# A minibinder against ribonuclease P protein component 3

The target is ribonuclease P protein component 3 from unclassified Candidatus Bathyarchaeota.

Target sequence: MRKYIDLHFRPSTPDKVKEMLTLASELGYGQVASTIQATGVDSRITIAARLDLEAKRSRELLDALNKSRRRFDIIAVKCLTKEVARQAAKDDRVDILKFPDDPTLRKHNWLDHHEAELVEGTERAYEVDACDLIANSPTHLAKVINQIKRDLAVAAKHDINIILSSGASTPLAMREPRALTALASLLDIEEDCATDMISTIPEAILRRNRAKLEEEL

Starting binder: MSKKEKKRRKKLRRYARFLGFASAEELLDAVFKDFEDEEEKKKVLEGVVEFLGRIVAAAKSKGKKKIRSKEERDKELRKVRPEANNLRKLARR

A model of the two together, with the target as the first chain:
């Protein structure tokens, strides 16, 4: 039986975290990662601490990574510039690479072969958030889909891991596993591949970081 | 008011035509195949119509002008039904 994992909850308050964890368990998730923690965390579902970073310059990214040392289980970087994309791809502390969801910002910034070469051979991943596929207008969605598919083509050539996450800020934005894998078909991702993207692939990221922590201690 | 319902039905007729259904009603019957409760269908209808718009937009981005086969139509339904079921689960809370 597969363990389903959603690595991207973005709740606004600690109280919202508790509500989302209860729902995640009901939807069939065994693990999640959240940008905010709450006291009295429900032990029925494992929760990892996630940091979302954005930076326009490499130095800002490096400073943020240094300051967040050992405070988070997972670090994701939204690469707002090519400079940051290159720096994030180089840095082993970065688990997840993300690119802007705004099509105009994506025009000059996508996952390219140089960044892919820096990531390949690791558990580190490119992330697709379901909220980016649902929240956009139909007109912008077509552009977003085409831009993500460009990234996916590069990722496929370099065997880069892909993860699917909800990106949910509220319970209403959460998706059960079957709904997430169905959304992946908008990107022409086969069901078996999409299932791995919400199970074994995010699990490998979590295991990598646990093993790394144990070596350091 | 019927103005909101009229606009929604116009969208549904357009989506049904694109997806290869004879009518908006046929499309909705296919989407809600596993729904037994009319109140639940009503609660999620707006979200379903919005998601259908995304499905149609995605197909158009691939250059499709109309879905012409039952196989392609069923493929699109496999995208829509899980979203409808998810919305139903959220509405029950």
């Amino acid at each position: 039986m597969r363990k389903y994992i959603d690595l991207h909850f973005r709740p606004s308050t600690p109280d919202k975290v508790k509500e989302m964890l209860t729902l995640a368990s009901e939807l069939g998730y065994g693990q999640v990662a959240s940008t905010i923690q709450a006291t009295g965390v429900d032990s029925r579902i494992t929760i990892a601490a996630r940091l979302d970073l954005e930076a326009k310059r490499s130095r800002e990214l490096l400073d943020a990574l240094n300051k967040s040392r050992r405070r988070f289980d997972i670090i994701a970087v939204k690469c707002l510039t090519k400079e940051v994309a290159r720096q994030a791809a180089k840095d082993d502390r970065v688990d997840i690479l993300k690119f802007p969801d705004d099509p105009t910002l994506r025009k000059h910034n996508w996952l390219d072969h140089h960044e892919a070469e820096l990531v390949e051979g690791t558990e580190r991943a490119y992330e697709v958030d379901a909220c980016d596929l649902i929240a956009n207008s139909p007109t912008h969605l077509a552009k977003v889909i085409n831009q993500i598919k460009r990234d996916l083509a590069v990722a496929a050539k370099h065997d880069i891991n892909i993860i699917l996450s909800s990106g949910a800020s509220t319970p209403l934005a959460m998706r059960e596993p079957r709904a997430l894998t169905a959304l992946a078909s908008l990107l022409d991702i086969e069901e078996d591949c999409a299932t791995d993207m919400i199970s074994t692939i995010p699990e490998a990221i979590l295991r990598r970081n646990r093993a790394k922590l144990e070596e350091e201690l | 008011m019927s103005k909101k319902e009229k606009k929604r039905r116009k969208k549904l007729r357009r989506y049904a035509r694109f997806l290869g259904f004879a009518s908006a009603e046929e499309l909705l019957d296919a989407v809600f195949k596993d729904f037994e409760d009319e109140e639940e269908k009503k609660k999620v209808l707006e979200g379903v119509v919005e998601f259908l718009g995304r499905i149609v937009a995605a197909a158009k981005s691939k250059g499709k002008k109309k879905i012409r086969s039952k196989e392609e139509r069923d493929k699109e339904l496999r995208k829509v039904r899980p979203e409808a079921n998810n919305l139903r689960k959220l509405a029950r809370r």

All structures and outcomes here are predictions, untested by experiment.

## N86->R

For N86->R, the predicted verdict is a large loss. In the binder's fourth helix, N86 hydrogen-bonds to the backbone of target M174 and E176 and lies against R175, E176 and A179. Arginine, perhaps too long for this site, leaves no reliable binding pose. The starting design remains the parent sequence, on which the next variant is built.

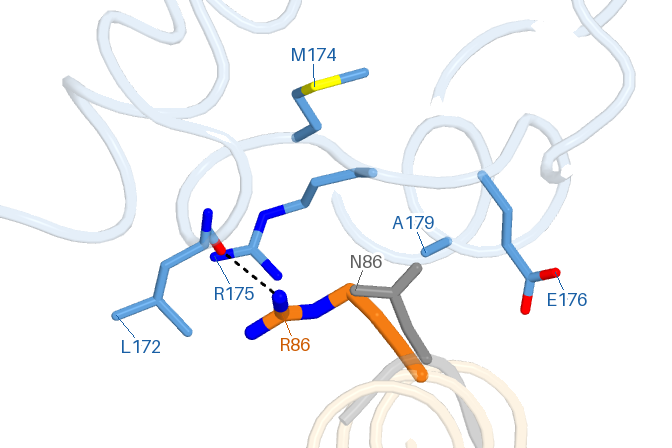
N86->R beside target M174, R175, E176 and A179, with the old side chain gray, the new one orange and target residues blue. Throughout, dashed lines are the polar contacts of just the one model drawn; the text follows the consensus of the predictions, so the two can differ.

## S61->N

If S61->N is introduced, binding is predicted to improve. Serine, in the binder's third helix, only rests against target A142. Asparagine keeps that contact and reaches target N146 with a hydrogen bond, the likely source of the gain. N61 joins the parent sequence.

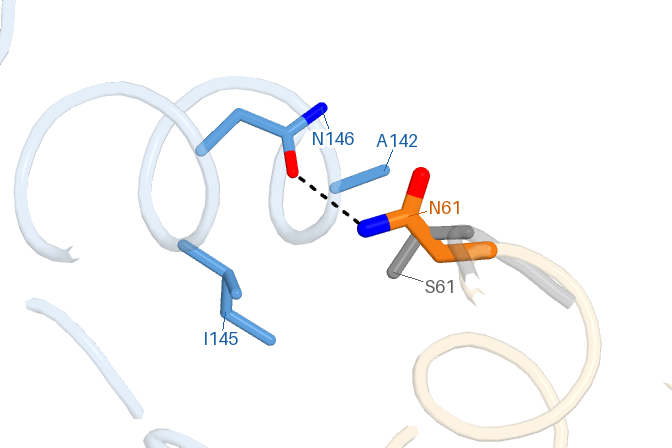
S61->N with target A142, I145 and N146.

## E83->Y

On E83->Y, the computed call is far worse. Binder E83, in the fourth helix, lies against target R175 and forms a salt bridge with it. Tyrosine gives up that charge pairing, and this variant finds no dependable pose.

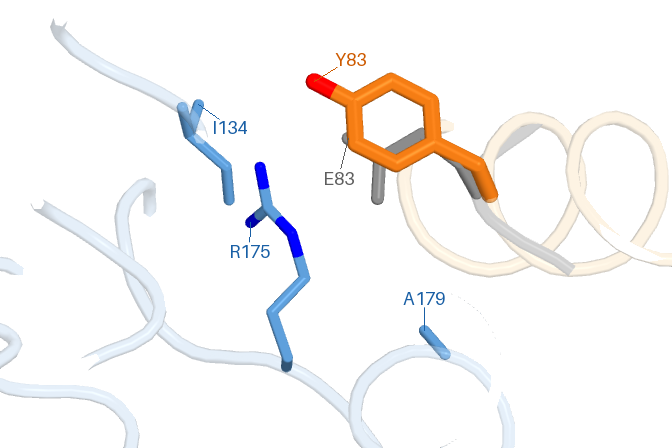
E83->Y laid onto the earlier design's pose, with target I134, R175 and A179.

## R93->E

The R93->E variant is modelled to engage the target much less strongly than the parent sequence. R93, the binder's last residue, touches target L23 and pairs with E26. Glutamate loses both contacts and sets a negative charge beside E26, presumably turning attraction into repulsion.

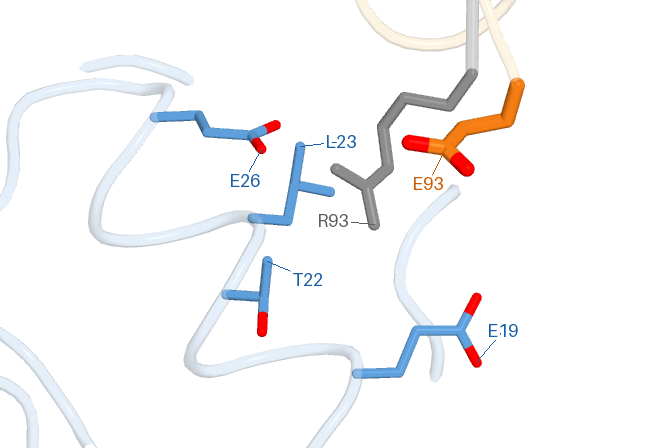
R93->E with target L23 and E26.

## R93->Y

With R93->Y in place, predicted binding is about the same. Tyrosine keeps the contact with target L23, and binder K89 gains one with target L27. The salt bridge to E26 therefore looks dispensable, provided packing survives and no like charge replaces it. The parent sequence keeps R93.

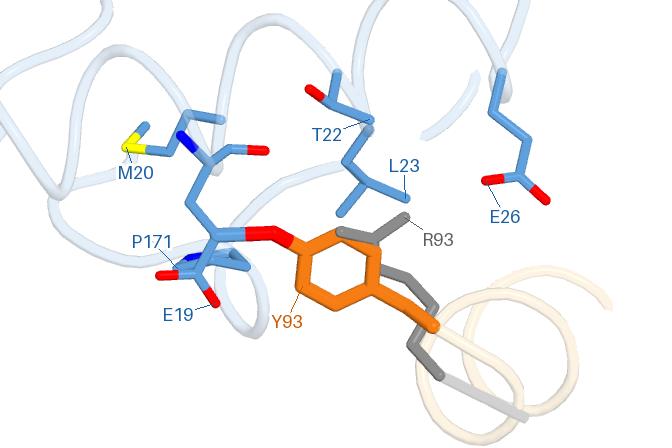
R93->Y with target E19, L23, E26 and P171.

## E83->K

My read on E83->K is a large loss in predicted affinity. Lysine would put a positive charge where glutamate pairs with target R175, which may be why no convincing pose emerges.

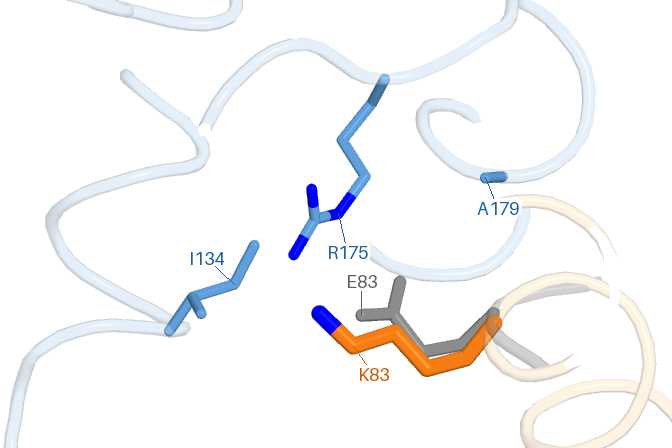
E83->K laid onto the earlier design's pose, with target I134, R175 and A179.

## K89->Y

The computed verdict on K89->Y is a loss. Binder K89, in the fourth helix, forms a salt bridge with target E176. Tyrosine instead meets target L23 and L27 and hydrogen-bonds to E26, while binder P82 picks up target A179. These additions apparently fail to repay the lost charge pair.

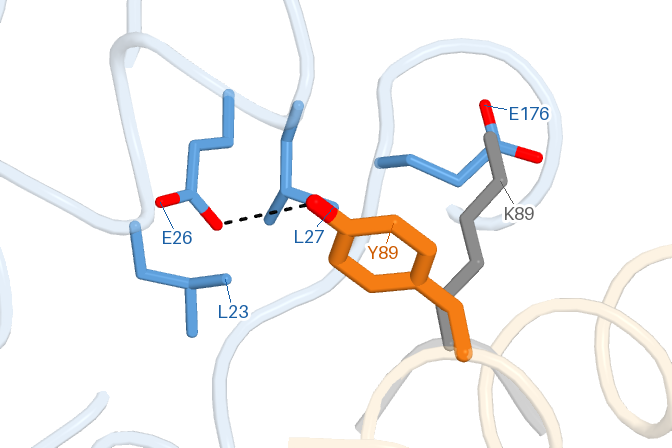
K89->Y with target L23, E26, L27 and E176.

## N86->K

Introduce N86->K, and binding is expected to weaken sharply. As with arginine, no trustworthy pose remains. A long, flexible cation seems a poor substitute for a short amide bonded to the target backbone beside R175.

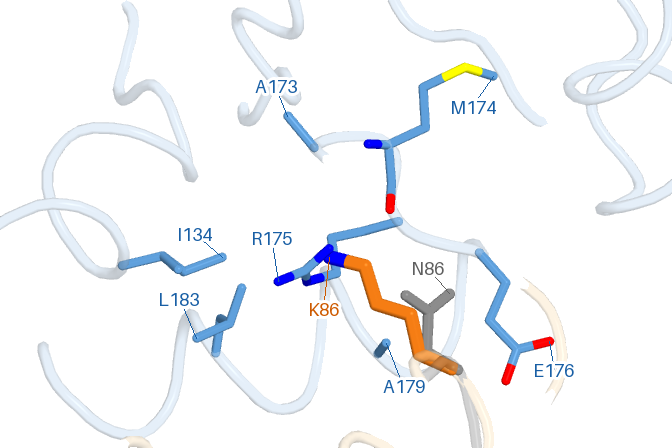
N86->K laid onto the earlier design's pose, with target M174, R175, E176 and A179.

## R54->H + N86->H

For R54->H + N86->H, the prediction is far worse. In the binder's third helix, R54 hydrogen-bonds to the backbone of target L133, I134 and N136. H54 retains only the bond to I134, though it still lies against I134 and L141. Binder H86 keeps asparagine's contacts and adds target L27. The lost bonds may matter, but this variant cannot separate the two changes, and neither is kept.

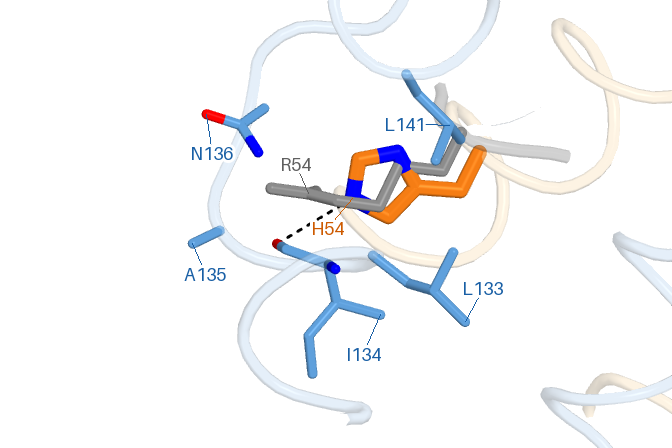
R54->H with target L133, I134, N136 and L141.

## E83->D

The E83->D variant is predicted to bind far less strongly than the parent sequence, with no reliable pose. Aspartate preserves the charge but is one carbon shorter, so reaching target R175 may matter as well as complementing it.

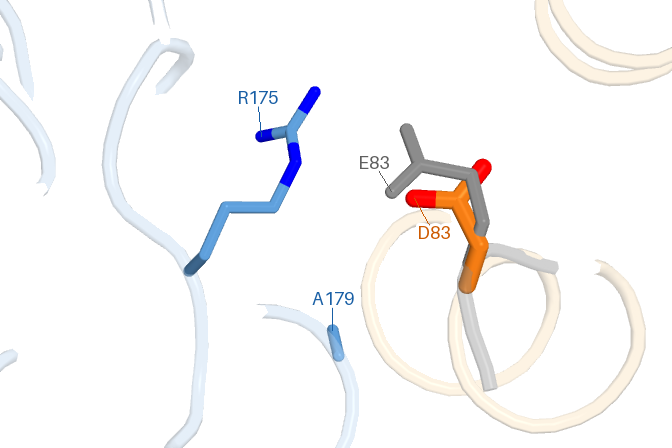
E83->D laid onto the earlier design's pose, with target R175 and A179.

## E83->I

With E83->I, the modelled binder plausibly fares much worse, again lacking a credible pose. Isoleucine offers target R175 neither a salt bridge nor a side-chain hydrogen bond, and hydrophobic bulk alone does not seem to compensate.

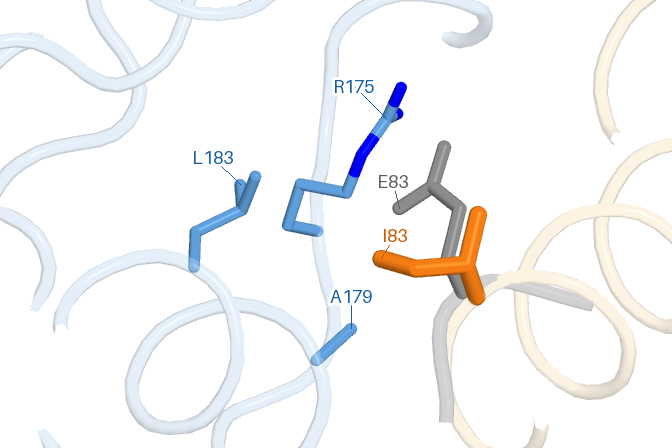
E83->I laid onto the earlier design's pose, with target R175, A179 and L183.

## N86->R with N61 present

I read N86->R on this parent sequence as a large predicted loss. Asparagine's bonds to the backbone of target M174 and E176 are again given up with no dependable pose in return, so binder N61 does not rescue it.

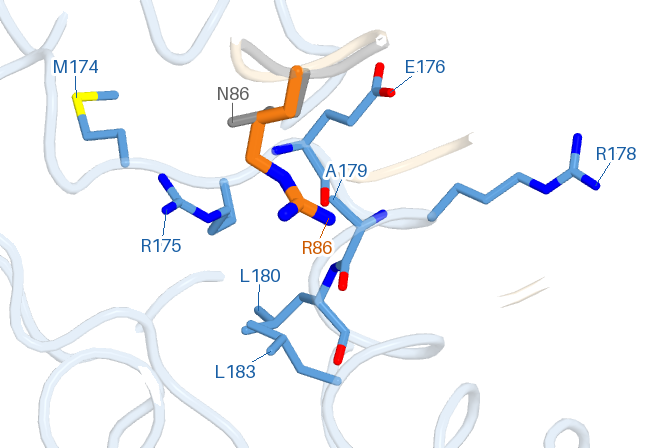
N86->R laid onto the earlier design's pose, with target M174, R175, E176 and A179.

## N86->Y

For N86->Y, the modelled verdict is a heavy loss, without a convincing pose. Tyrosine's long ring probably carries its polar group too far out to replace asparagine against the target backbone.

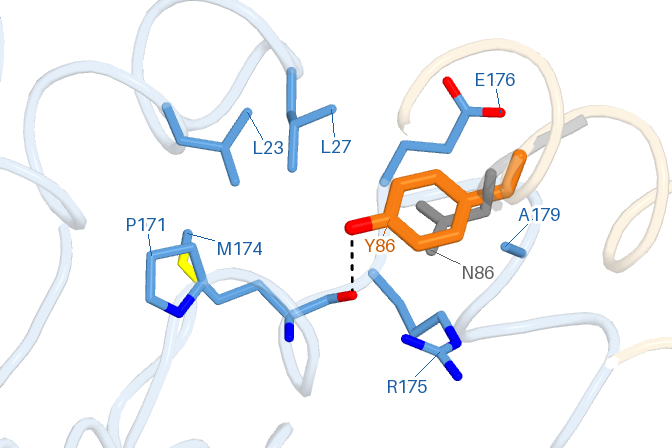
N86->Y with target L27, M174, R175, E176 and A179.

## R54->H + E83->Y

If R54->H + E83->Y goes in, binding is computed to improve. Binder H54 keeps a backbone hydrogen bond to target N136, drops those to L133 and I134, and extends its packing from I134 and L141 to P138 and L186. Binder Y83 trades the salt bridge for a hydrogen bond to target R175 and also covers A179 and L183.

Elsewhere, binder F51 gains target A182 and L186, P82 leaves target A182, and N86 loses both backbone bonds. Since E83->Y alone is a large predicted loss, tyrosine seems to need H54, perhaps because the helices settle differently onto the hydrophobic surface. Both changes enter the parent sequence.

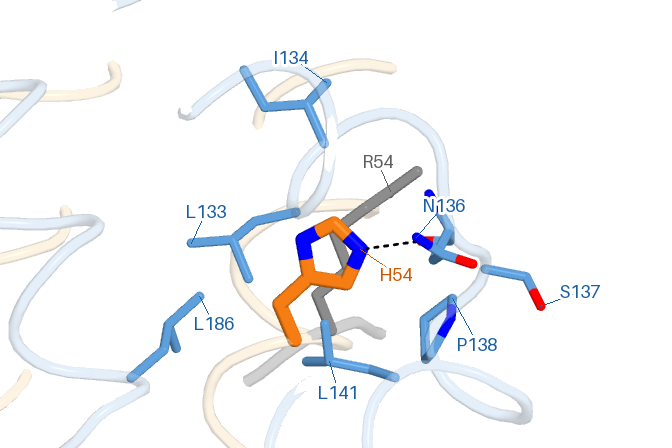
R54->H with target I134, N136, P138, L141 and L186.

## Y15->F

On Y15->F, the predicted call is far worse. Y15, in the binder's first helix, only grazes target P138. Phenylalanine makes no lasting target contact, and binder H54 loses P138 too. So small a contact change hardly explains the loss, though the hydroxyl might support the binder's own structure. Y15 stays.

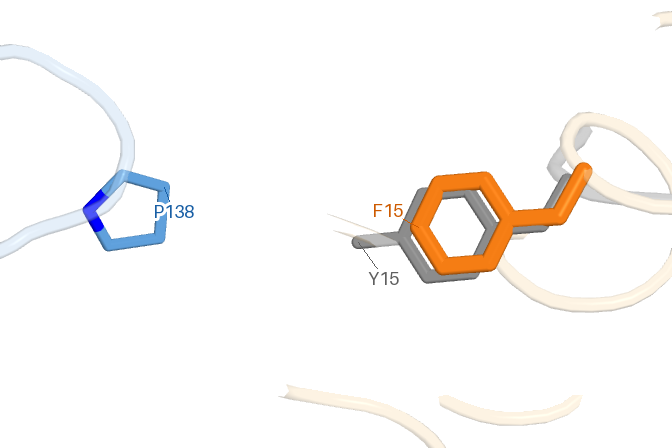
Y15->F with target P138.

## N86->H

The N86->H variant is predicted to engage the target more strongly than the parent sequence. By now binder N86 only rests against target R175, E176 and A179. Histidine keeps those contacts, restores the backbone hydrogen bonds to M174 and E176, and adds L27, probably because its compact ring can both bond and pack. The change is kept. This variant differs from R54->H + N86->H only by Y83, which suggests the histidines need that partner.

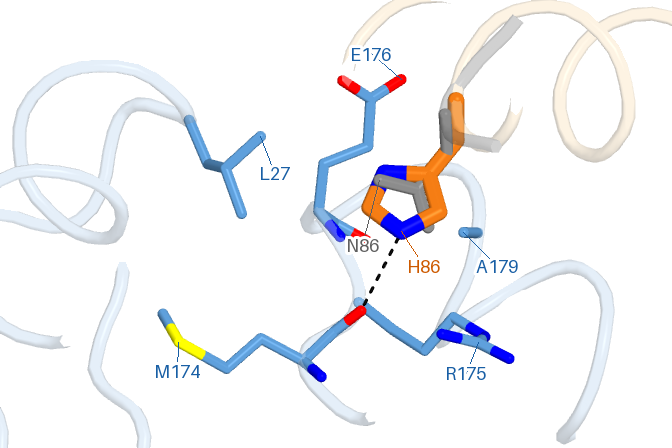
N86->H with target L27, M174, R175, E176 and A179.

## What this target wants from a binder

The best design carries R54->H + S61->N + E83->Y + N86->H and is predicted to bind far better than the start, in a confidently modelled pose.

Final binder: MSKKEKKRRKKLRRYARFLGFASAEELLDAVFKDFEDEEEKKKVLEGVVEFLGHIVAAAKNKGKKKIRSKEERDKELRKVRPYANHLRKLARR

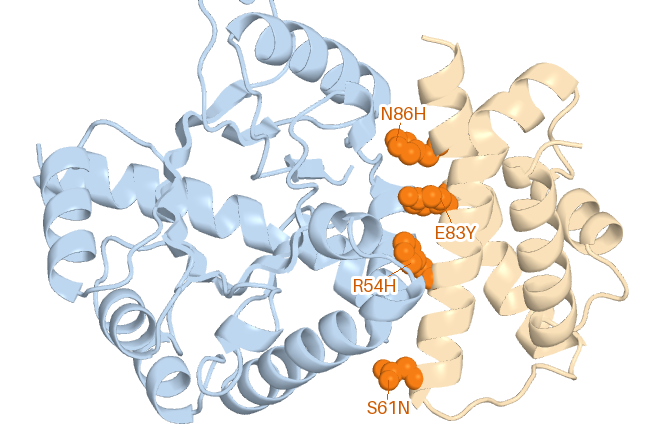
The final complex, with the target pale blue, the binder pale orange and the side chains that differ from the start as orange spheres.

The predictions favor hydrophobic packing edged with well-placed polar groups. On the binder's third helix, F51, H54 and A58 together cover target I134, P138, L141, A182, L183 and L186. An amide at binder position 61 reaches target N146, and binder K62 pairs with target D188.

On the fourth helix, binder position 83 favors a side chain that reaches and bonds to target R175: glutamate alongside R54, or tyrosine alongside H54. Position 86 favors a compact hydrogen-bond donor for the backbone of target M174 and E176, with histidine preferred once H54 and Y83 are present. Binder K89 supplies a positive partner for target E176, L90 covers target L23 and L172, and position 93 accepts arginine or tyrosine against target L23.

In the backgrounds tried, the predictions disfavor arginine, lysine or tyrosine at binder position 86; lysine, aspartate or isoleucine at 83; tyrosine at 89; a negative charge at 93; and removing the hydroxyl of Y15. They also favor judging positions 54, 83 and 86 together, since a change that loses in one setting can gain in another.